# Tuning a minibinder against a Streptomyces N-acetyltransferase domain protein

The target was an N-acetyltransferase domain-containing protein from an unclassified Streptomyces, and the sequence used may represent just one domain of it.

Target sequence: MSTHIPGLSGPGDECLLLVHVRQVVGQVHYRICTDCAQGVITALTLDERFLGSGLGTRALSHLRSRHPGLAWRSTLSMRTTRDLLRRMRIPTVMADTLCAHGPAAA

The site combined the target's strand residues E14 to H20, a neighboring helical face carrying L55, R58, A59, H62 and R66, and loops near the N-terminus and at R22. The binder was an 85-residue miniprotein.

Starting binder: SNNKIKFLGIPGEGMSKKEIKELLKEFADVMEDIAESYIELYKEIVKKIKESLKELKLDKIEFPEKPKSPKDIKKWAKKVLKELN

The predicted pose of the binder on its target:
Amino acid sequence: MSTHIPGLSGPGDECLLLVHVRQVVGQVHYRICTDCAQGVITALTLDERFLGSGLGTRALSHLRSRHPGLAWRSTLSMRTTRDLLRRMRIPTVMADTLCAHGPAAA
Amino acid sequence: SNNKIKFLGIPGEGMSKKEIKELLKEFADVMEDIAESYIELYKEIVKKIKESLKELKLDKIEFPEKPKSPKDIKKWAKKVLKELN
């Protein structure tokens, strides 16, 4: 995987890069289904230096503002992101419950 | 606090012309801060744009020379945007 660019993104996957002072310090990978008005977060990476800094909240708030009107869900189950996703009211779902619209799941 | 965080959104495969333009603008904005990874970011963005332009049948657009430094990326991006109208 590229250290700065998601060159391995599959069809339909989108990415939000978080850049601070000459470095990518976070990434959010997600898919959009316009037919179902849903967004699905599939990966969330934050530099350890920014844990507890509110960066995750800022990133997800920005993501919502970029794609208004979507119901956001997540396939992430890691403890490190659980509290953030709960605060942002993003439920965790199993990948097999996601819609089949658009490109095949990665 | 005073953390300057910039966001660069990279759409999925098959970007529309509008999405390509937005990517170019955000890329130019973040390049002020990305010195060490400039070449890798530039290569990936150019690759994604060229692939999307091929799908849109706009692949005859000639790209300007690679910028010599991150400071020149805004000029580069403006030239590409002009080619896209």
């Amino acid at each position: 995987m590229s250290t700065h660019i998601p060159g391995l993104s599959g069809p339909g996957d989108e990415c939000l890069l978080l850049v601070h002072v000459r470095q990518v310090v976070g990434q959010v990978h997600y898919r959009i289904c316009t037919d179902c008005a849903q967004g699905v977060i599939t990966a969330l990476t934050l530099d350890e230096r920014f844990l507890g800094s509110g960066l995750g909240t800022r990133a997800l708030s920005h993501l919502r503002s970029r794609h208004p009107g979507l119901a956001w869900r997540s396939t992430l189950s890691m403890r490190t992101t659980r509290d953030l996703l709960r605060r942002m009211r993003i439920p965790t779902v199993m990948a097999d419950t996601l819609c089949a619209h658009g490109p095949a799941a990665a | 606090s005073n953390n300057k965080i910039k966001f660069l959104g990279i759409p999925g495969e098959g970007m529309s012309k509008k999405e390509i333009k937005e990517l170019l603008k955000e890329f130019a904005d973040v390049m002020e801060d990305i010195a060490e990874s400039y070449i890798e970011l530039y290569k990936e963005i150019v690759k994604k744009i060229k692939e999307s332009l091929k799908e849109l049948k706009l692949d005859k657009i000639e790209f300007p020379e690679k910028p010599k430094s991150p400071k020149d990326i805004k000029k580069w991006a403006k030239k590409v945007l002009k080619e896209l109208n």

At the outset, binder residues K6 to I10 formed a strand paired with the target's strand, while binder helices and loops lay alongside. All structures and binding effects described here were predicted by computation, not measured in a laboratory. Each step mutated the best design so far, called the parent, and was judged against it.

## Step 1: D72E

D72E was predicted to bind far more tightly than the starting design. The position lay in the binder's third helix, and neither side chain kept steady contact with the target. Elsewhere, binder I34 stopped packing against target R22, which hardly explains a gain. Glutamate retains the charge of aspartate but suits helices better, so the benefit may have come through the binder's own fold. This variant became the parent.

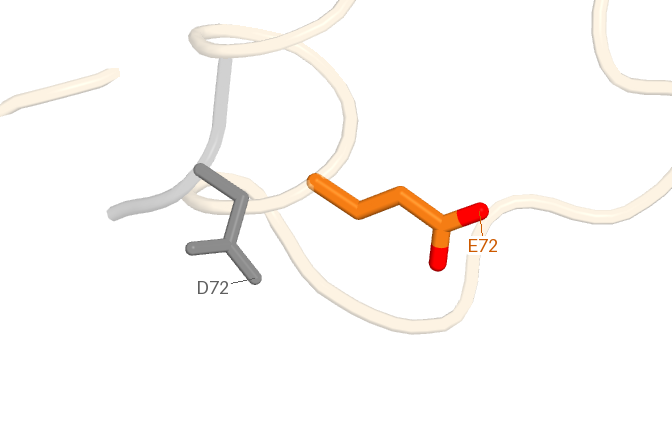
D72E, with the old side chain in gray and the new one in orange; target residues, blue in these close-ups, are too distant to appear here. Throughout, dashed lines are the polar contacts of just the one model drawn; the text goes by what most predictions agree on, which may be fewer bonds.

## Step 2: E51K

With E51K, predicted affinity was higher again. This charge reversal in the binder's second helix had no lasting target contact before or after. However, binder E40, in the same helix, gained a hydrogen bond to the backbone of target I5. A small shift in how the helix sat could link the two changes, though that is an inference. E51K was carried forward.

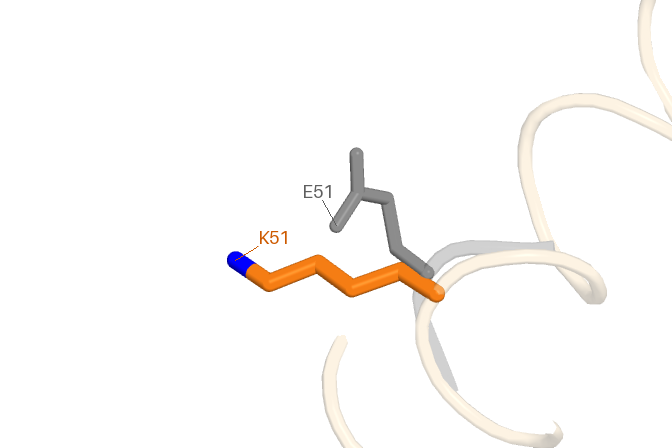
E51K, with no target residue near enough to be drawn.

## Step 3: F7E

F7E came out far behind in the prediction. In the parent, this phenylalanine reached from the binder's strand toward target L16, L18, A59 and H62, covering a largely nonpolar patch between strand and helix. With glutamate, the binder could no longer be placed reliably. A carboxylate is costly to bury among leucines and cannot replace the broad surface of a ring, which probably accounts for the loss. F7 stayed.

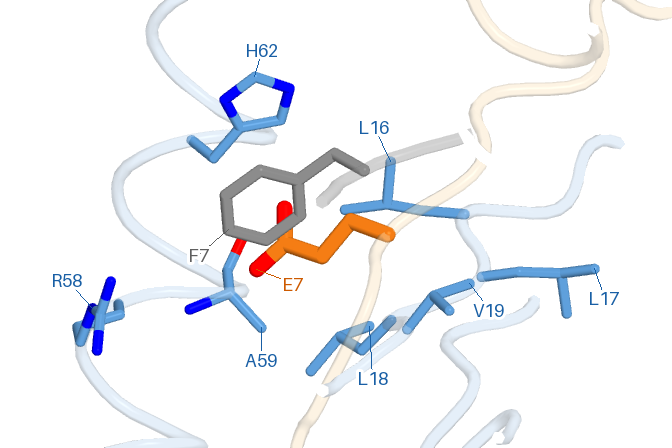
F7E, laid onto the parent's pose, with target L16, L17, L18, V19, R58, A59 and H62.

## Step 4: G9D

The G9D variant ranked much worse. Glycine in the binder's strand had only grazed target C15, L16 and R66. Aspartate hydrogen-bonded to target H62, formed a salt bridge with R66 and pressed against both. Binder F7, I10 and S37 also picked up contacts, with target R58, C15 and T3 respectively.

These additions do not explain the outcome. Aspartate is a poor strand former and is expensive to strip of water, and those costs may have outweighed its new bonds. The parent kept its glycine.

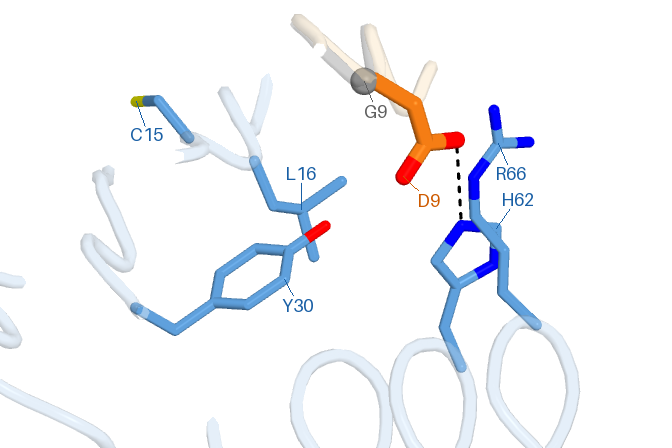
G9D beside target C15, L16, Y30, H62 and R66.

## Step 5: K6G

K6G was predicted to destabilize the complex severely. The backbone hydrogen bond from this binder strand position to target V19 survived, as it needs no side chain. Binder K4 and E44 gained contacts with target H20 and L8, but binder E36 and E40 lost their hydrogen bonds to the backbone of target R22 and I5. Glycine may have made the strand too flexible to hold the surrounding interface in place. The mutation was dropped.

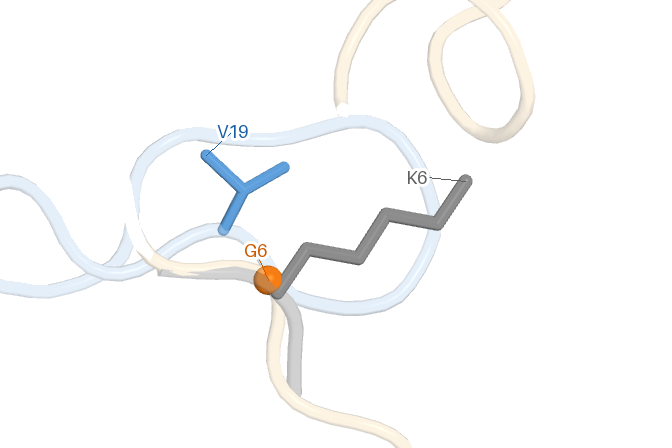
K6G next to target V19.

## Step 6: E26V

E26V was predicted to bind more weakly. Glutamate in the binder's first helix had formed a salt bridge with target R66, whereas the short, uncharged valine made no stable contact. Other contacts shifted too: binder Y38 and Y42 settled against target V24, and binder F7 replaced I5 against target R58, while contacts from binder V30 to target V19 and binder A35 to target R22 disappeared. The missing charge pair is the simplest explanation, although valine's low helix propensity may have contributed. E26 was retained.

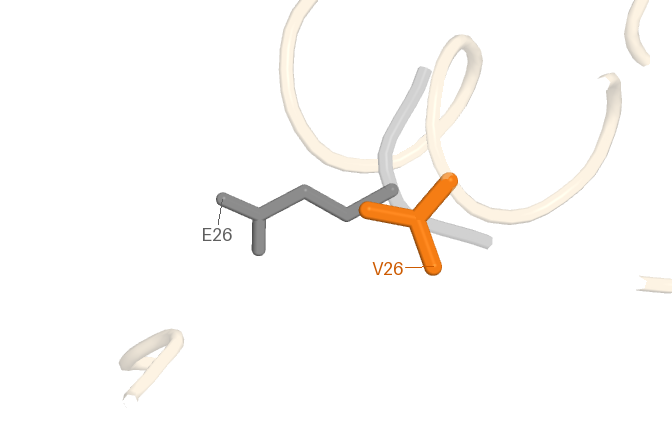
E26V, with the parent laid onto the new pose and no target residue close enough to show.

## Step 7: N3Y

N3Y left predicted affinity essentially unchanged. Asparagine in the binder's N-terminal loop had just brushed target R58. The tyrosine residue lay against target H20 and S53 and made hydrogen bonds with S53, L55 and R58. Binder I5 and E44 also gained packing, but binder F7 lost touch with target A59, and binder E40 lost its bond to target I5. Gains and losses may have cancelled, especially since pinning down a flexible tail has its own cost. The parent stood.

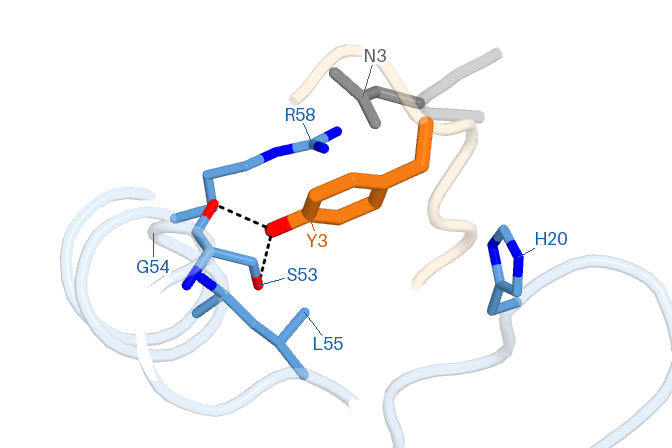
N3Y among target H20, S53, G54, L55 and R58.

## Step 8: N2H and K75E

The pair N2H and K75E came out ahead in the prediction. N2, in the binder's N-terminal loop, had made glancing contact with target H20, and histidine kept no steady contact at all. Position 75, in the third helix, did not engage the target with either charge. The backbone bond between binder E36 and target R22 was lost. The contacts therefore offer no explanation, and neither mutation was tested alone, so the credit cannot be divided. Both entered the parent.

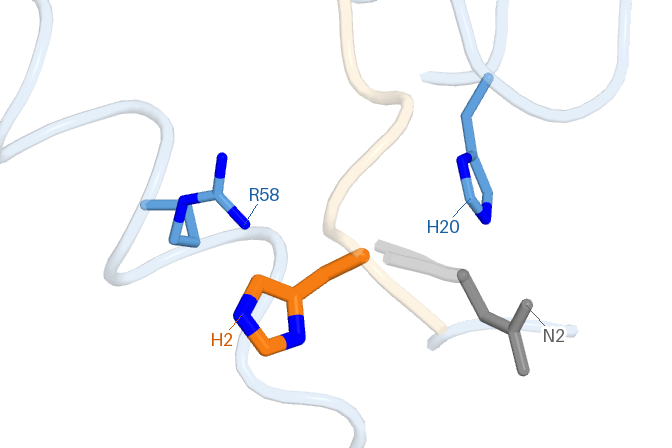
N2H, with the parent laid onto the new pose, near target H20 and R58.

## Step 9: L8F

Predicted affinity was far lower with L8F. Leucine in the middle of the binder's strand had both paired with the backbone of target L17 and rested against its side chain. Phenylalanine did the same, and binder L41 also reached L17, so no lost contact accounts for the drop. A wide, rigid ring may have fitted poorly where a smaller aliphatic chain had sat. The mutation was discarded.

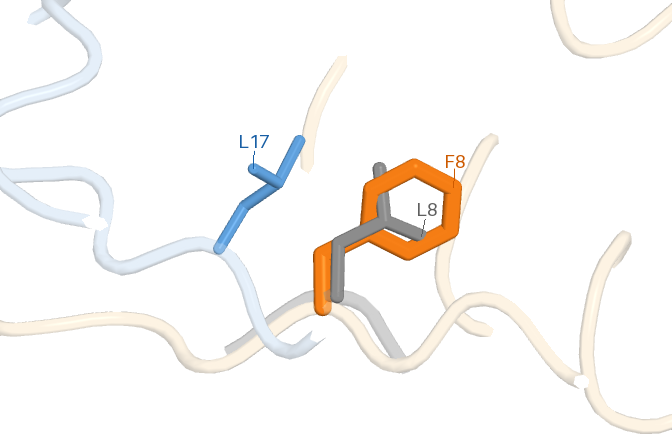
L8F against target L17.

## Step 10: L8K

L8K also ranked far worse than the parent. Where binder L8 had supplied backbone pairing and nonpolar contact with target L17, lysine left the complex without a dependable predicted arrangement. Its charged tip would have found no partner in a leucine, suggesting that this position needed a nonpolar side chain. Leucine remained.

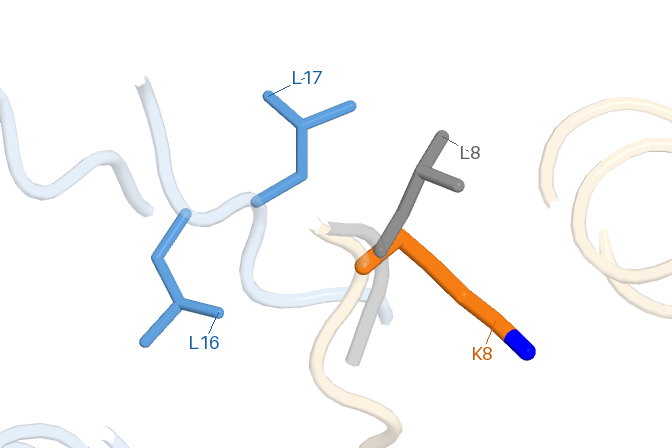
L8K with target L16 and L17.

## Step 11: I34V

The I34V variant was predicted to bind much more weakly. In the parent, this binder loop residue only skimmed target R22, Q23 and V24, and valine was similarly marginal, near V19 and R22. Such light contacts do not explain so large an effect from removing one carbon. Isoleucine may have helped shape the loop between the binder's first and second helices. It was kept.

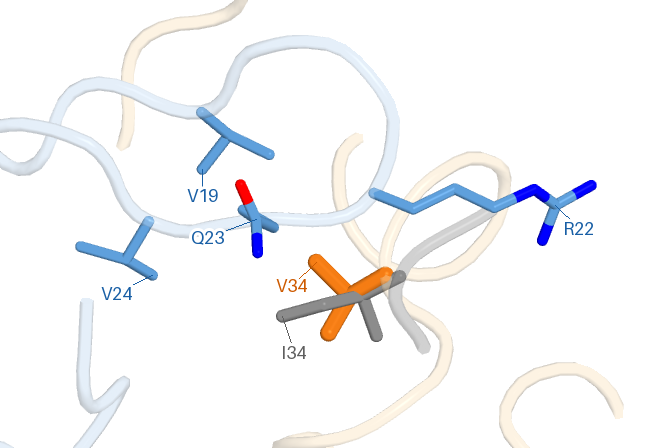
I34V near target V19, R22, Q23 and V24.

## Step 12: L8M

L8M ranked about level with the parent. Methionine preserved the binder strand's backbone bond and side-chain contact with target L17, while binder I10 and L41 added packing against target C15 and L17. Being nonpolar, flexible and close to leucine in size, it could presumably adapt where phenylalanine and lysine could not. With no clear gain, it was not adopted.

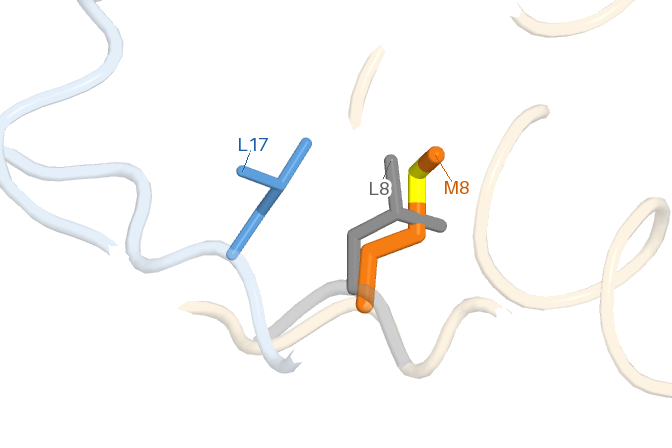
L8M alongside target L17.

## Step 13: I5H

I5H made no appreciable difference to predicted binding. Isoleucine, just ahead of the binder's strand, had nestled against target H20, L55 and R58. Histidine maintained those contacts and extended to target L18. This partly polar patch seemed able to accept a polar ring as readily as a hydrocarbon chain. The parent was unchanged.

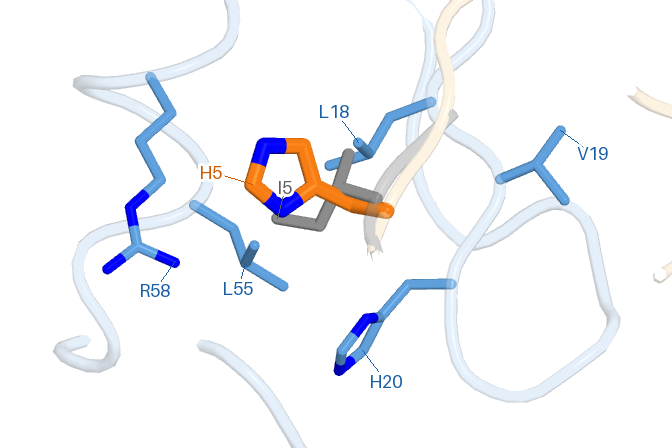
I5H surrounded by target L18, V19, H20, L55 and R58.

## Step 14: S37N

With S37N, the prediction was much the same as for the parent. Serine in this binder loop had leaned against target I5. Asparagine kept that contact, touched target T3 and hydrogen-bonded to its backbone. A bond to a probably exposed terminus may do little more than replace a bond to water. Serine stayed.

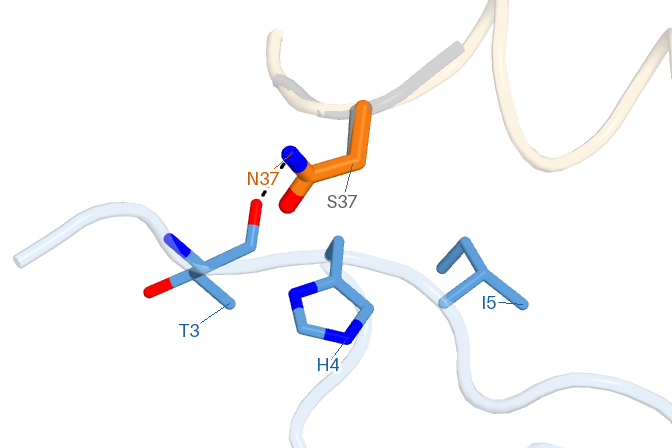
S37N with target T3, H4 and I5.

## Step 15: K6I and E26M

Together, K6I and E26M fell far behind in the prediction. Binder K6 had paired with the backbone of target V19, and binder E26 had formed the salt bridge to target R66. The double variant yielded no trustworthy placement, so its contacts could not be read. Methionine cannot make that salt bridge, and isoleucine favors strands, so the flexibility argument from K6G does not apply; lysine's side chain may itself have mattered. Neither mutation can be singled out, and neither was kept.

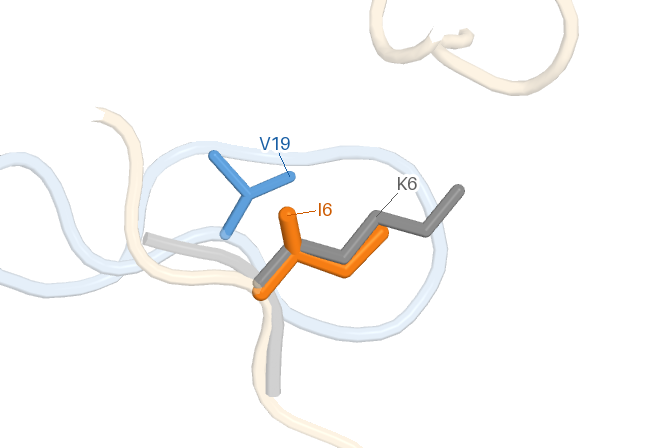
K6I beside target V19.

## Step 16: L8F and K51E

L8F combined with K51E was predicted to destabilize the complex greatly. Binder F8 again held the backbone bond and packing with target L17, and position 51 in the second helix still had no steady target contact. Binder L41 and E36 gained contacts with target L17 and T3. L8F alone had already caused a large drop in step 9, so it could suffice here; the added effect of undoing step 2 is unclear. The parent was retained.

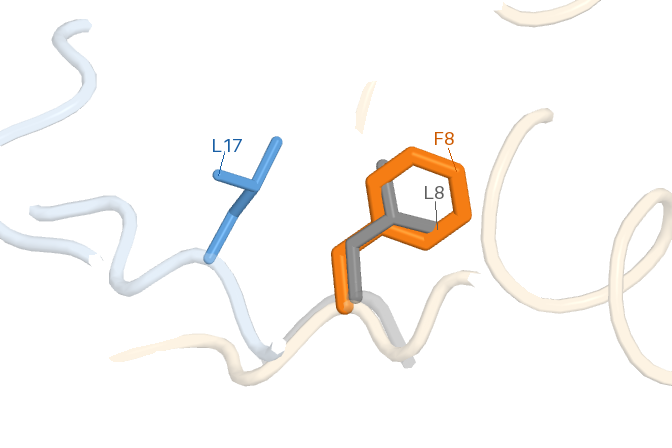
L8F, from the double variant, next to target L17.

## The resulting design

The best design was the one from step 8, carrying N2H, E51K, D72E and K75E. It ranked far better than the start and had a confidently predicted interface, although none of its mutated residues steadily touched the target.

Final binder: SHNKIKFLGIPGEGMSKKEIKELLKEFADVMEDIAESYIELYKEIVKKIKKSLKELKLDKIEFPEKPKSPKEIKEWAKKVLKELN

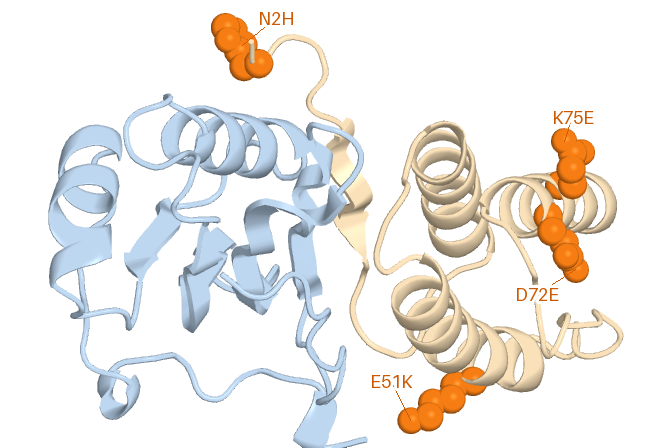
The final complex, with the target in pale blue, the binder in pale orange and side chains that differ from the start as orange spheres.

## What this target wants from a binder

The predictions favored a strand whose positions 6, 8 and 10 paired with the backbone of target V19, L17 and C15. Along it, they favored phenylalanine at 7 against target L16, L18 and H62, leucine or methionine at 8 against L17, lysine at 6 and glycine at 9. Binder position 5 accepted isoleucine or histidine.

Around the strand, the preferred design kept an acidic E26 opposite target R66 and isoleucine at 34. Binder V30 and A35 met target V19 and R22, while S37, E40, L41, E44 and K48 held the target's N-terminal loop at I5 and L8, though most of these binder positions went untested.

The predictions argued against charged replacements at 7, 8 or 9, phenylalanine at 8, glycine at 6, and valine at 26 or 34. Extra peripheral hydrogen bonds brought no clear predicted benefit. The gains came from positions outside the steady interface, so the predictions favored preserving the strand's fit while exploring the rest of the binder.